Substitutions in a nanobody modeled against CheW

An isoleucine lay on one strand of the site, offering a binder both a greasy side chain to rest against and a backbone open to hydrogen bonding. It belonged to the target, the gammaproteobacterial chemotaxis protein CheW, and the binder was a nanobody of 113 residues. Nothing here was measured: the structures were computed, and every effect on binding was a judgment drawn from a predicted interface.

Target sequence: MSEIEIEQLDIDDLTLTGEQYLLFNVAADTYAIPVTQIREIIEYTEPTQVPMTPDFVSGIINLRGGAVPVINLACKFEQDQQEITKRTCIIIAEVDGSENKRILGCLVDKVQQVRDIPEEAIEPAPKLGSTIDTRFIKNMAKINERFIIILDINNVLSLEELEIVEMMQENSLDV

Starting nanobody: QVQLQESGGGLVQPGGSLRLSCAASGTTGPLPFMGWYRQAPGKERELVASILSFGLPDYAESVEGRFTISRDNVKNTLYLQMNSLKPEDTAMYYCRDIRNKSWGQGTQVTVSS

The predicted pose of the binder on its target:
């Protein structure tokens, strides 16, 4: 932590300045992303499949008239895909696009709750024993002897994959 | 700009009940993360309860079983049903849009005999 970050905090609000994360599950693991990167969480709705897209692309959903591409995180992380249940959710996240921020739907097995993750619980991403590609991991957190994978949502898609998703979204709006 | 307006506070006897409301305006969809916080005199502001846009409440240990958070996404309104109130529940109660870290102006709850 730099000293500049400390100077950005109001002394009276120190207890309210912790980073807050949405915790969610993909296969056997618990993940987190900052709530500031999340636009919306919706119950599962079946995406419209788009031919000739990578296997991790579930398709397109209509969100209040806008087309939102949906990716299957279990598939992207090369994990066993779970059956769709009433707990299955789509997290609508903000990601960096080629020119502008974009929204992306992320299919997850369930969402948990919003939690504060204190800095002292955050550890560097491990090199060994990772269940997913370490490029997707920003940090790890250890809470009550359980590990939580803090995703770098902007690194989950490669630039080439992001271009595919952006083209899907733009072509779907041509109605 | 999202604007939050709390109501429903007041004076109540120990063991009584109150229902707080928070109307949210200036948004095009449900806010993903909302919560109730409280601040007693001389104390820091603390989380009381939070809820996701499609449900799934979470409660501070001190209020679990007595308070119920809920929301109506059609009206964009957040609720807190407070039962079995105790003097230590006396505080200014605030509605919060957790993602954007914005607050309402608060509504006072006073529990006294």
């Amino acid at each position: 932590m730099s000293e500049i970050e400390i100077e950005q905090l109001d002394i009276d609000d120190l207890t309210l300045t912790g980073e807050q994360y949405l915790l969610f599950n993909v296969a056997a693991d618990t993940y987190a992303i900052p709530v500031t990167q999340i636009r919306e969480i919706i119950e599962y709705t079946e995406p419209t499949q788009v031919p000739m897209t990578p296997d991790f692309v579930s398709g397109i959903i209509n969100l209040r008239g806008g087309a939102v591409p949906v990716i299957n995180l279990a598939c992207k992380f090369e994990q066993d895909q779970q059956e769709i249940t009433k707990r299955t959710c789509i997290i609508i996240a903000e990601v960096d696009g080629s020119e502008n921020k974009r929204i992306l739907g992320c299919l997850v097995d369930k969402v948990q709750q919003v939690r504060d993750i204190p800095e002292e619980a955050i550890e560097p991403a491990p090199k060994l024993g990772s269940t997913i590609d370490t490029r997707f991991i920003k940090n790890m957190a250890k809470i009550n002897e359980r590990f939580i994978i803090i995703l770098d949502i902007n690194n989950v898609l490669s630039l080439e994959e992001l271009e595919i998703v952006e083209m899907m979204q733009e072509n779907s709006l041509d109605v | 700009q999202v604007q939050l307006q709390e109501s429903g506070g007041g004076l109540v006897q120990p063991g009584g009940s109150l229902r707080l409301s928070c109307a949210a305006s200036g948004t095009t969809g449900p806010l993903p993360f909302m919560g109730w916080y409280r601040q007693a005199p001389g104390k820091e502001r603390e989380l009381v309860a939070s809820i996701l846009s499609f449900g799934l409440p979470d409660y501070a240990e001190s209020v679990e079983g007595r308070f119920t958070i809920s929301r109506d996404n059609v009206k964009n309104t957040l609720y807190l049903q407070m039962n079995s109130l105790k003097p230590e529940d006396t505080a200014m109660y605030y509605c919060r849009d957790i993602r954007n870290k914005s607050w309402g102006q608060g509504t006072q709850v006073t529990v006294s005999s």

Residues are numbered sequentially along each chain, not by an antibody scheme. The isoleucine was target I41, part of a hydrophobic patch with L22, V35, I38 and V114. The nanobody's CDR1 covered this patch, CDR2 reached from I41 to the strand carrying target V111 to R115, and CDR3 met target T36 and I38. Framework residues rested on target L16. Each variant was compared with its parent, the best design at that point.

L52F enlarged a CDR2 leucine that only grazed target I41, V111, Q112 and V114. With the parent as the baseline, the substitution lowered predicted affinity. The variant had no reliable pose, so its contacts could not be read, but a rigid ring may have been too bulky for the gap. L52 stayed.

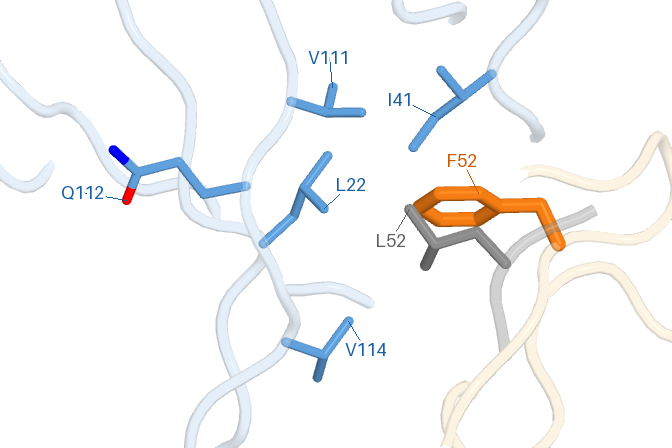
L52F near target I41, V111, Q112 and V114, with the old side chain in gray, the new one in orange and target residues in blue. Throughout, dashed lines are the polar contacts of just the one model drawn; the description keeps to bonds found in a majority of the models.

F33Y added a hydroxyl to the CDR1 phenylalanine that lay against target L22, V35, I38, I41 and V114. When it was modeled, the complex was destabilized, and the nanobody could not be placed with confidence. A hydroxyl would probably have struggled to find a partner among those hydrocarbon side chains. It was not kept.

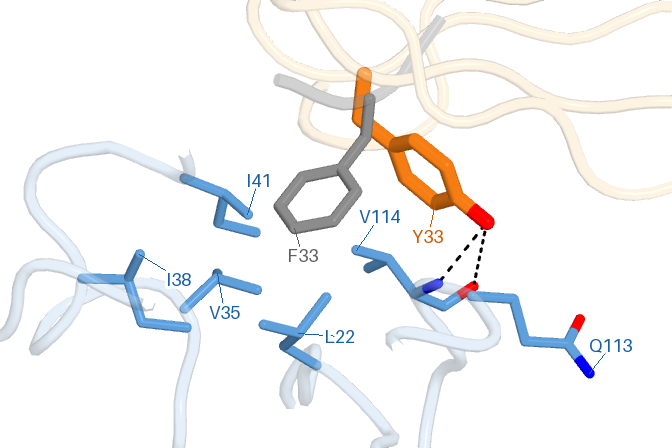
F33Y among target L22, V35, I38, I41 and V114.

The next variant combined F33L, on the same patch, with R99I in CDR3. R99 had hydrogen-bonded to the backbone of target T36 and I38 and formed a salt bridge with target E94, though it also sat near the like charge of target R39. Our model estimated that the pair diminished binding, and it offered no dependable pose. Isoleucine could make none of those polar side-chain contacts, but the loss could not be assigned to either substitution. Both were dropped.

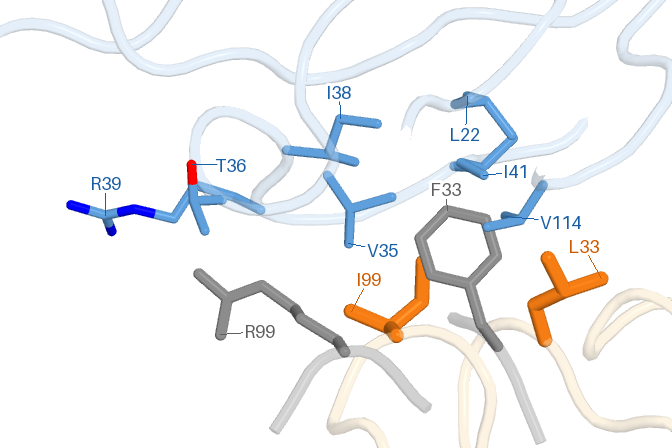
F33L and R99I with target L22, V35, T36, I38, R39 and V114.

R96K exchanged one positive side chain for another at the base of CDR3, where the arginine brushed target L16 and Q20. The binder bearing it was predicted to stick about as well as the parent. The lysine just reached Q20, which suggested that neither residue contributed much directly. The parent was retained.

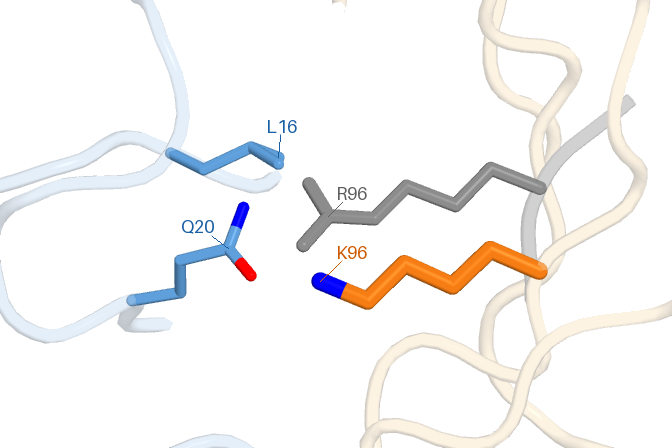
R96K beside target L16 and Q20.

L52I changed the shape, but not the size, of the leucine lying loosely by target I41, V111, Q112 and V114. Relative to the parent, it raised predicted affinity. The isoleucine packed against target I41, perhaps because branching nearer the backbone put bulk where it was useful without the demands of a ring. This variant became the parent.

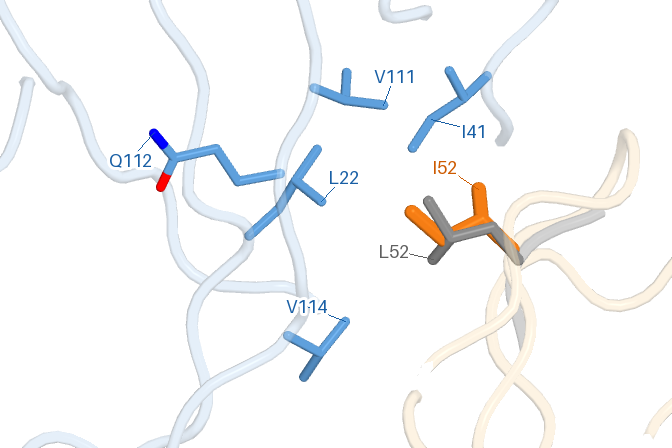
L52I with target I41, V111, Q112 and V114.

P32L replaced a CDR1 proline that rested on target R39 and E40. When it was modeled, the complex was severely destabilized, and no trustworthy pose emerged. Proline restricts the backbone, so the loop may have depended on it for its shape. P32 remained.

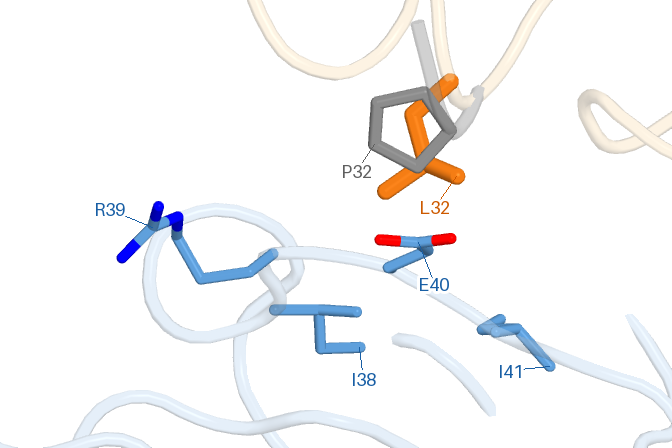
P32L next to target I38, R39, E40 and I41.

R99K shortened the arginine that bonded to the backbone of target T36 and I38, packed on T36 and paired with E94. Our model estimated that it left binding essentially unchanged. The lysine kept the T36 packing, the I38 hydrogen bond and the salt bridge, while binder K101 gained contact with target L16. It appeared to cover most of the arginine's job, but it was not adopted here.

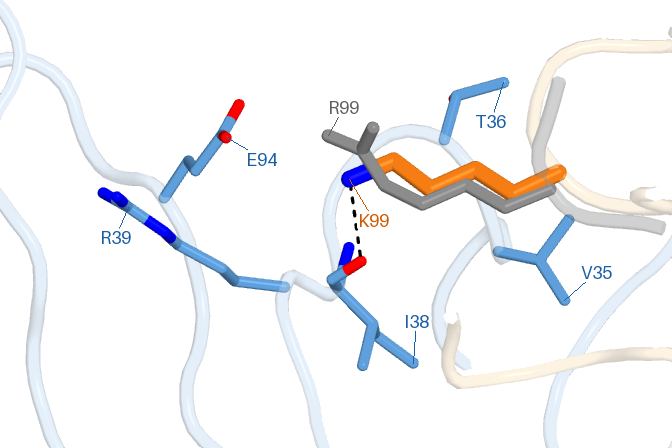
R99K with target T36, I38, R39 and E94.

F33I and R96I came together, replacing the ring that spanned the hydrophobic patch and an arginine that now leaned on target L16. The binder bearing both was predicted to stick far better than the parent. The pose shifted, with I33 packing on target V114 and I96 only skimming L16. Binder P30 gained packing on target E40, binder P32 on target I38, and binder Y37 formed a hydrogen bond to the backbone of target L14. Binder R99 was also no longer close to target R39. The benefit seemed to come from reseating the whole nanobody, though this variant could not divide the credit. Both substitutions were carried forward.

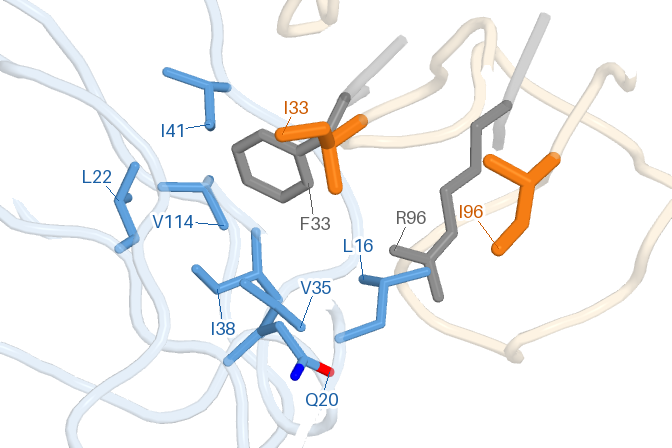
F33I and R96I with target L16, L22, V35, I38, I41 and V114.

S53L and R99L put leucines at two polar positions. S53 in CDR2 had hydrogen-bonded to the backbone of target I41, and R99 had engaged target T36, I38 and E94. Against the parent, predicted affinity fell sharply, and the pose became uncertain. Either leucine might have left target backbone groups without a partner. Neither was kept.

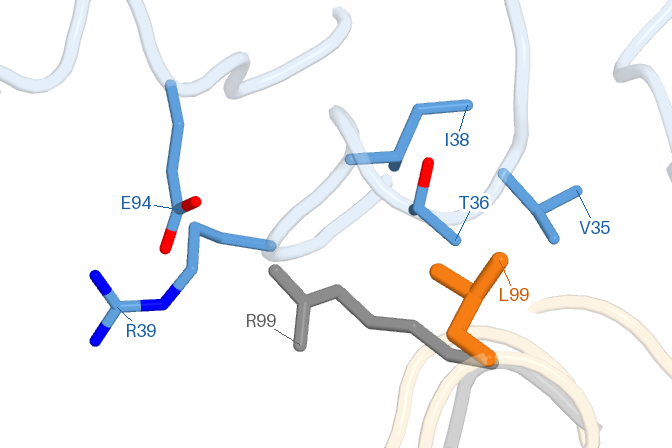
R99L near target T36, I38, R39 and E94, with the variant laid onto the parent's pose.

S53N and P57M altered two CDR2 residues that bonded to the target, the serine to the backbone of I41 and the proline, through its own backbone, to Q113. When the pair was modeled, the complex was greatly destabilized and had no convincing pose. Asparagine may have been too long for the serine's bond, or methionine may have loosened the loop; the two effects could not be separated. The parent stood.

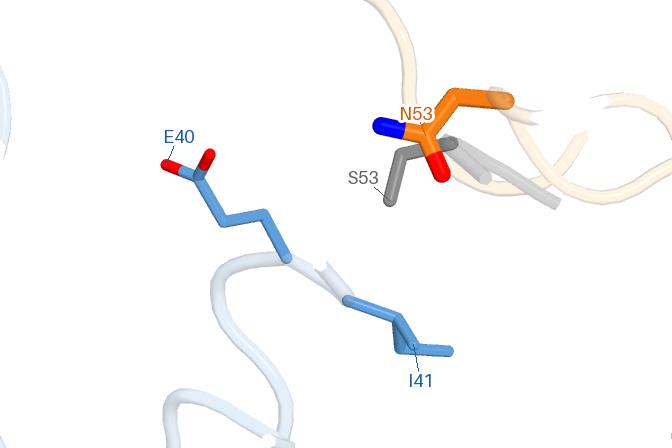
S53N beside target E40 and I41.

I33F restored the original ring in place of the isoleucine on target V114, leaving I96 in the binder. Our model estimated that this diminished binding. The phenylalanine again covered target L22, V35, I38, I41 and V114, and binder P32 regained target E40. However, the P30 packing on target E40, the P32 packing on target I38 and the Y37 bond to target L14 all disappeared. The ring touched more of the patch but apparently kept the rest of the binder from seating as well. I33 was retained.

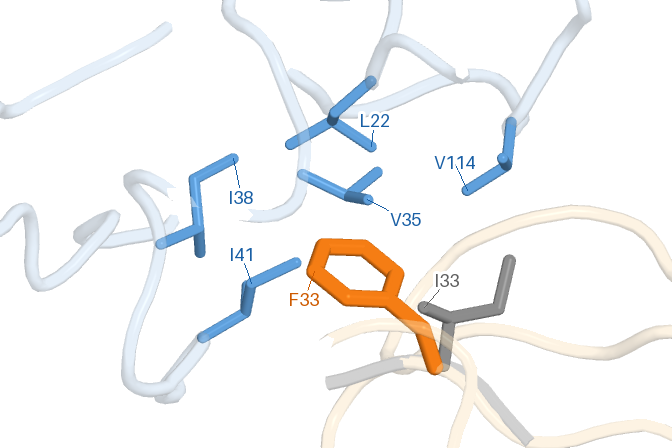
I33F among target L22, V35, I38, I41 and V114, with the parent laid onto the new pose.

L56K and D58N made CDR2 more positive. Both old residues had packed on target Q113, and D58 had formed a salt bridge with target R115. The binder bearing the pair was predicted to stick far worse than the parent, and its placement was unreliable. Removing an acid and adding a base near R115 was plausibly unfavorable, although neither change was tested alone. Both were discarded.

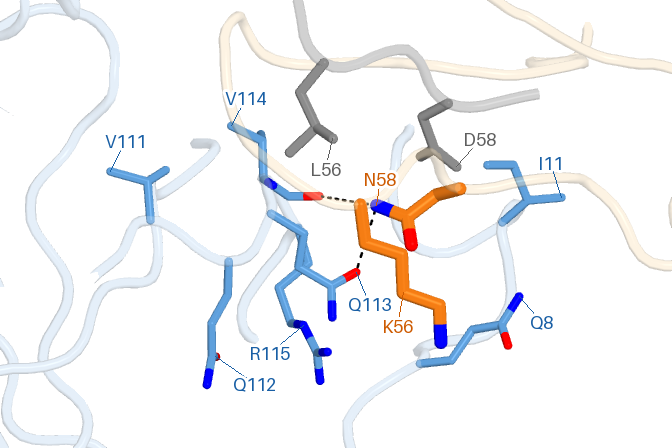
L56K and D58N near target Q112, Q113 and R115.

I98L moved the branch point of a CDR3 isoleucine that packed on target L16. With the parent as the baseline, it greatly lowered predicted affinity. The pose shifted and the leucine merely grazed target V35. Binder I33 gained packing on V35, but R99 returned to the vicinity of target R39, and hydrogen bonds from binder Y37, P57 and K101 to target L14, Q113 and Q20, respectively, were lost. The isoleucine's shape probably helped set the binding orientation, and it stayed.

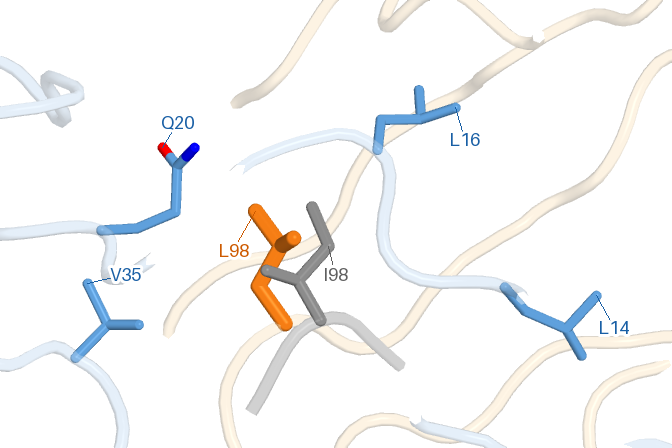
I98L with target L14, L16, Q20 and V35.

P32L was tried on the current parent, where the proline lay against target I38 and R39. When it was modeled, the complex was again strongly destabilized. This time the contacts were readable: the leucine packed on target I38, E40 and I41. Meanwhile binder P30 lost target E40, binder I52 lost target I41, and binder P57 lost its bond to target Q113. A larger, less constrained residue seemed to win local contact at the expense of its neighbors. The proline was kept.

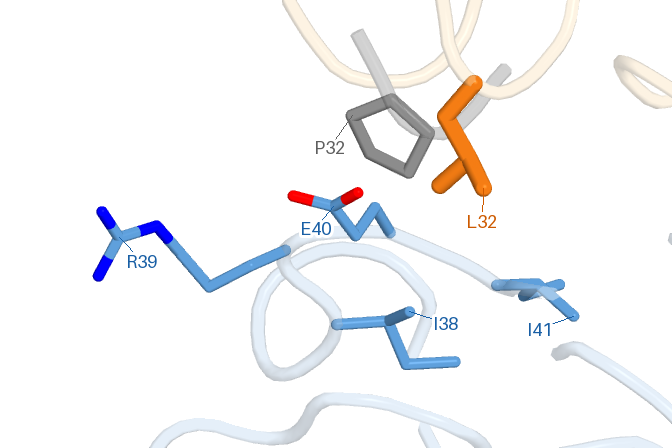
P32L against target I38, R39, E40 and I41.

I98Y and R99L changed adjacent CDR3 residues, the first packed on target L16 and the second engaged with target T36, I38 and E94. Our model estimated a large loss of binding and could not settle on a credible pose. The tyrosine's bulk, the loss of the arginine's polar contacts, or both could have been responsible. The pair was dropped.

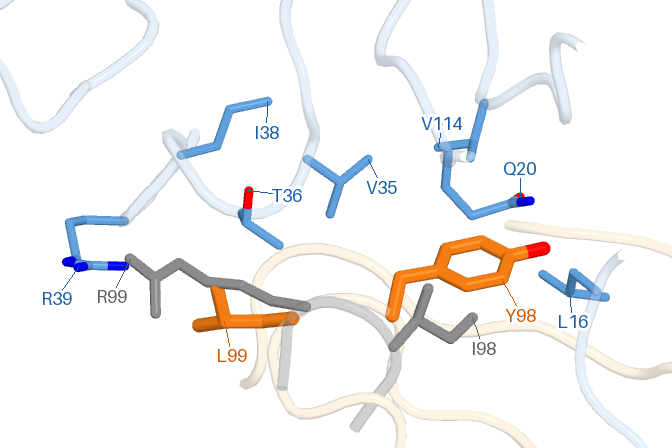
I98Y and R99L with target L16, Q20, T36, I38 and R39.

R99K was revisited with I33 and I96 now present, the arginine still bonding to the backbone of target T36 and I38 and pairing with E94. The binder bearing it was predicted to stick better than the parent. The lysine packed on target V35 and T36 and kept the I38 hydrogen bond, but the T36 bond and the salt bridge were gone, as was binder I98's packing on target L16. These contacts did not clearly explain the gain. Since the same substitution had been neutral earlier, the slimmer side chain may have suited the shifted pose in particular. This variant became the parent.

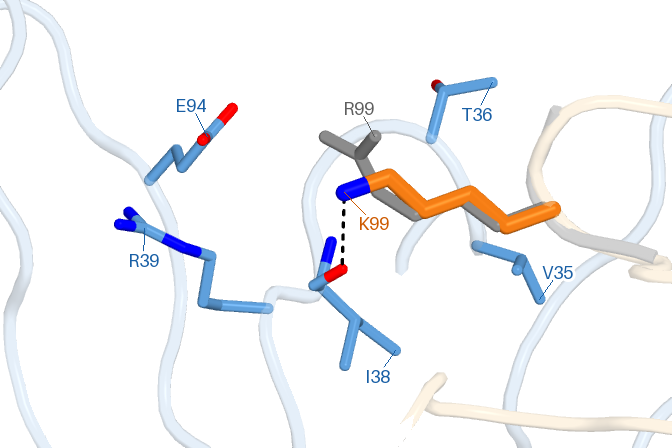
R99K with target V35, T36, I38, R39 and E94.

I96R returned arginine to a position where isoleucine made only faint contact with target L16. Relative to the parent, predicted affinity dropped steeply, and no reliable pose remained. So light a contact could hardly account for that. Isoleucine may instead have supported the base of CDR3 in a way that a long, charged side chain could not. I96 stayed.

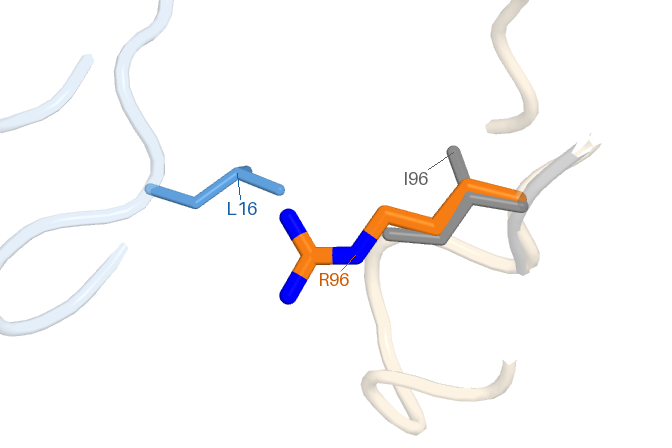
I96R near target L16, with the variant laid onto the parent's pose.

L56I and I98L swapped isomers at two lightly engaged positions. L56 had skimmed target R87 and V111 to Q113, while I98 had skimmed target L14, L16 and Q20. When the pair was modeled, the complex was greatly destabilized. In a shifted pose, I56 brushed target V111 and Q112, L98 packed on target Q20, and binder I33 and K99 gained contacts around target V35 to I38. The hydrogen bonds to target L14, Q113 and Q20 vanished, just as with I98L alone. That echo pointed toward the leucine, though L56I may have contributed. Neither was kept.

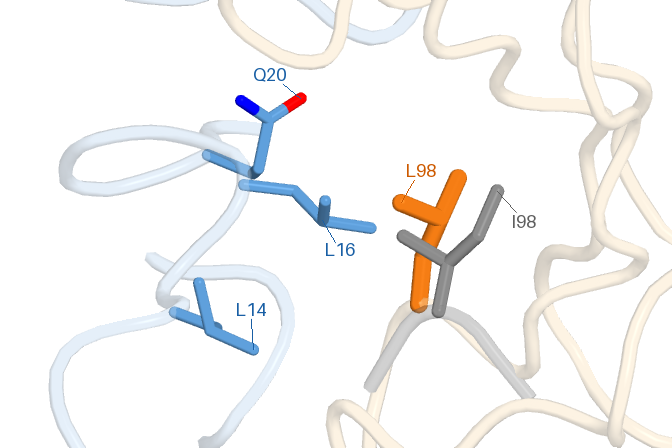
I98L beside target L14, L16 and Q20.

The best design overall carried F33I, L52I, R96I and R99K. It was predicted to bind far better than the starting nanobody, and its modeled interface was a confident one.

Final nanobody: QVQLQESGGGLVQPGGSLRLSCAASGTTGPLPIMGWYRQAPGKERELVASIISFGLPDYAESVEGRFTISRDNVKNTLYLQMNSLKPEDTAMYYCIDIKNKSWGQGTQVTVSS

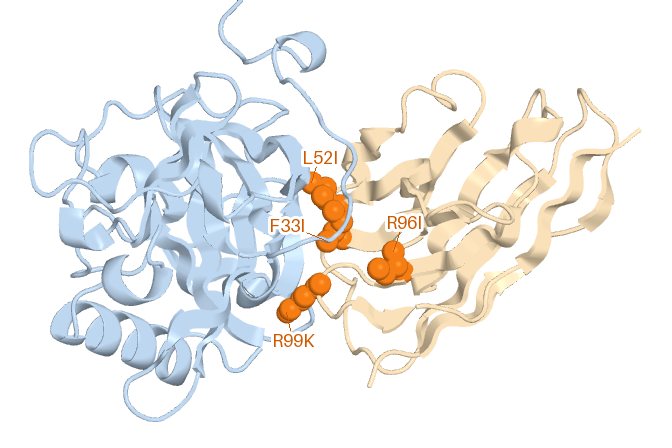
The whole final complex, with the target in pale blue, the binder in pale orange and the side chains that differ from the start as orange spheres.

Taken together, the predictions favored a binder that surrounded target I41, with isoleucine at 52 and phenylalanine at 54 against it and serine at 53 bonding to its backbone. They preferred proline at 32 on target R39, isoleucine at 33 on target V114, and lysine at 99 lying along target V35 and T36 while bonding to the backbone of I38. Isoleucines at 96 and 98 mattered despite little direct contact. The framework also carried part of the interface, with binder Y37 and W103 on target L16 and binder L47 on target D13 and L14, although these positions, like 54, were never varied.

The predictions went against aromatic rings at 33 and 52, leucine at 32 or 98, and a return to arginine at 96. Replacing S53, making 99 hydrophobic or making 56 and 58 more positive also fared poorly, but only in pairs, so those cautions were less certain. Above all, the models favored side chains that preserved the hydrogen bonds from binder Y37, P57 and K101 to target L14, Q113 and Q20. Extra local packing did not make up for losing them.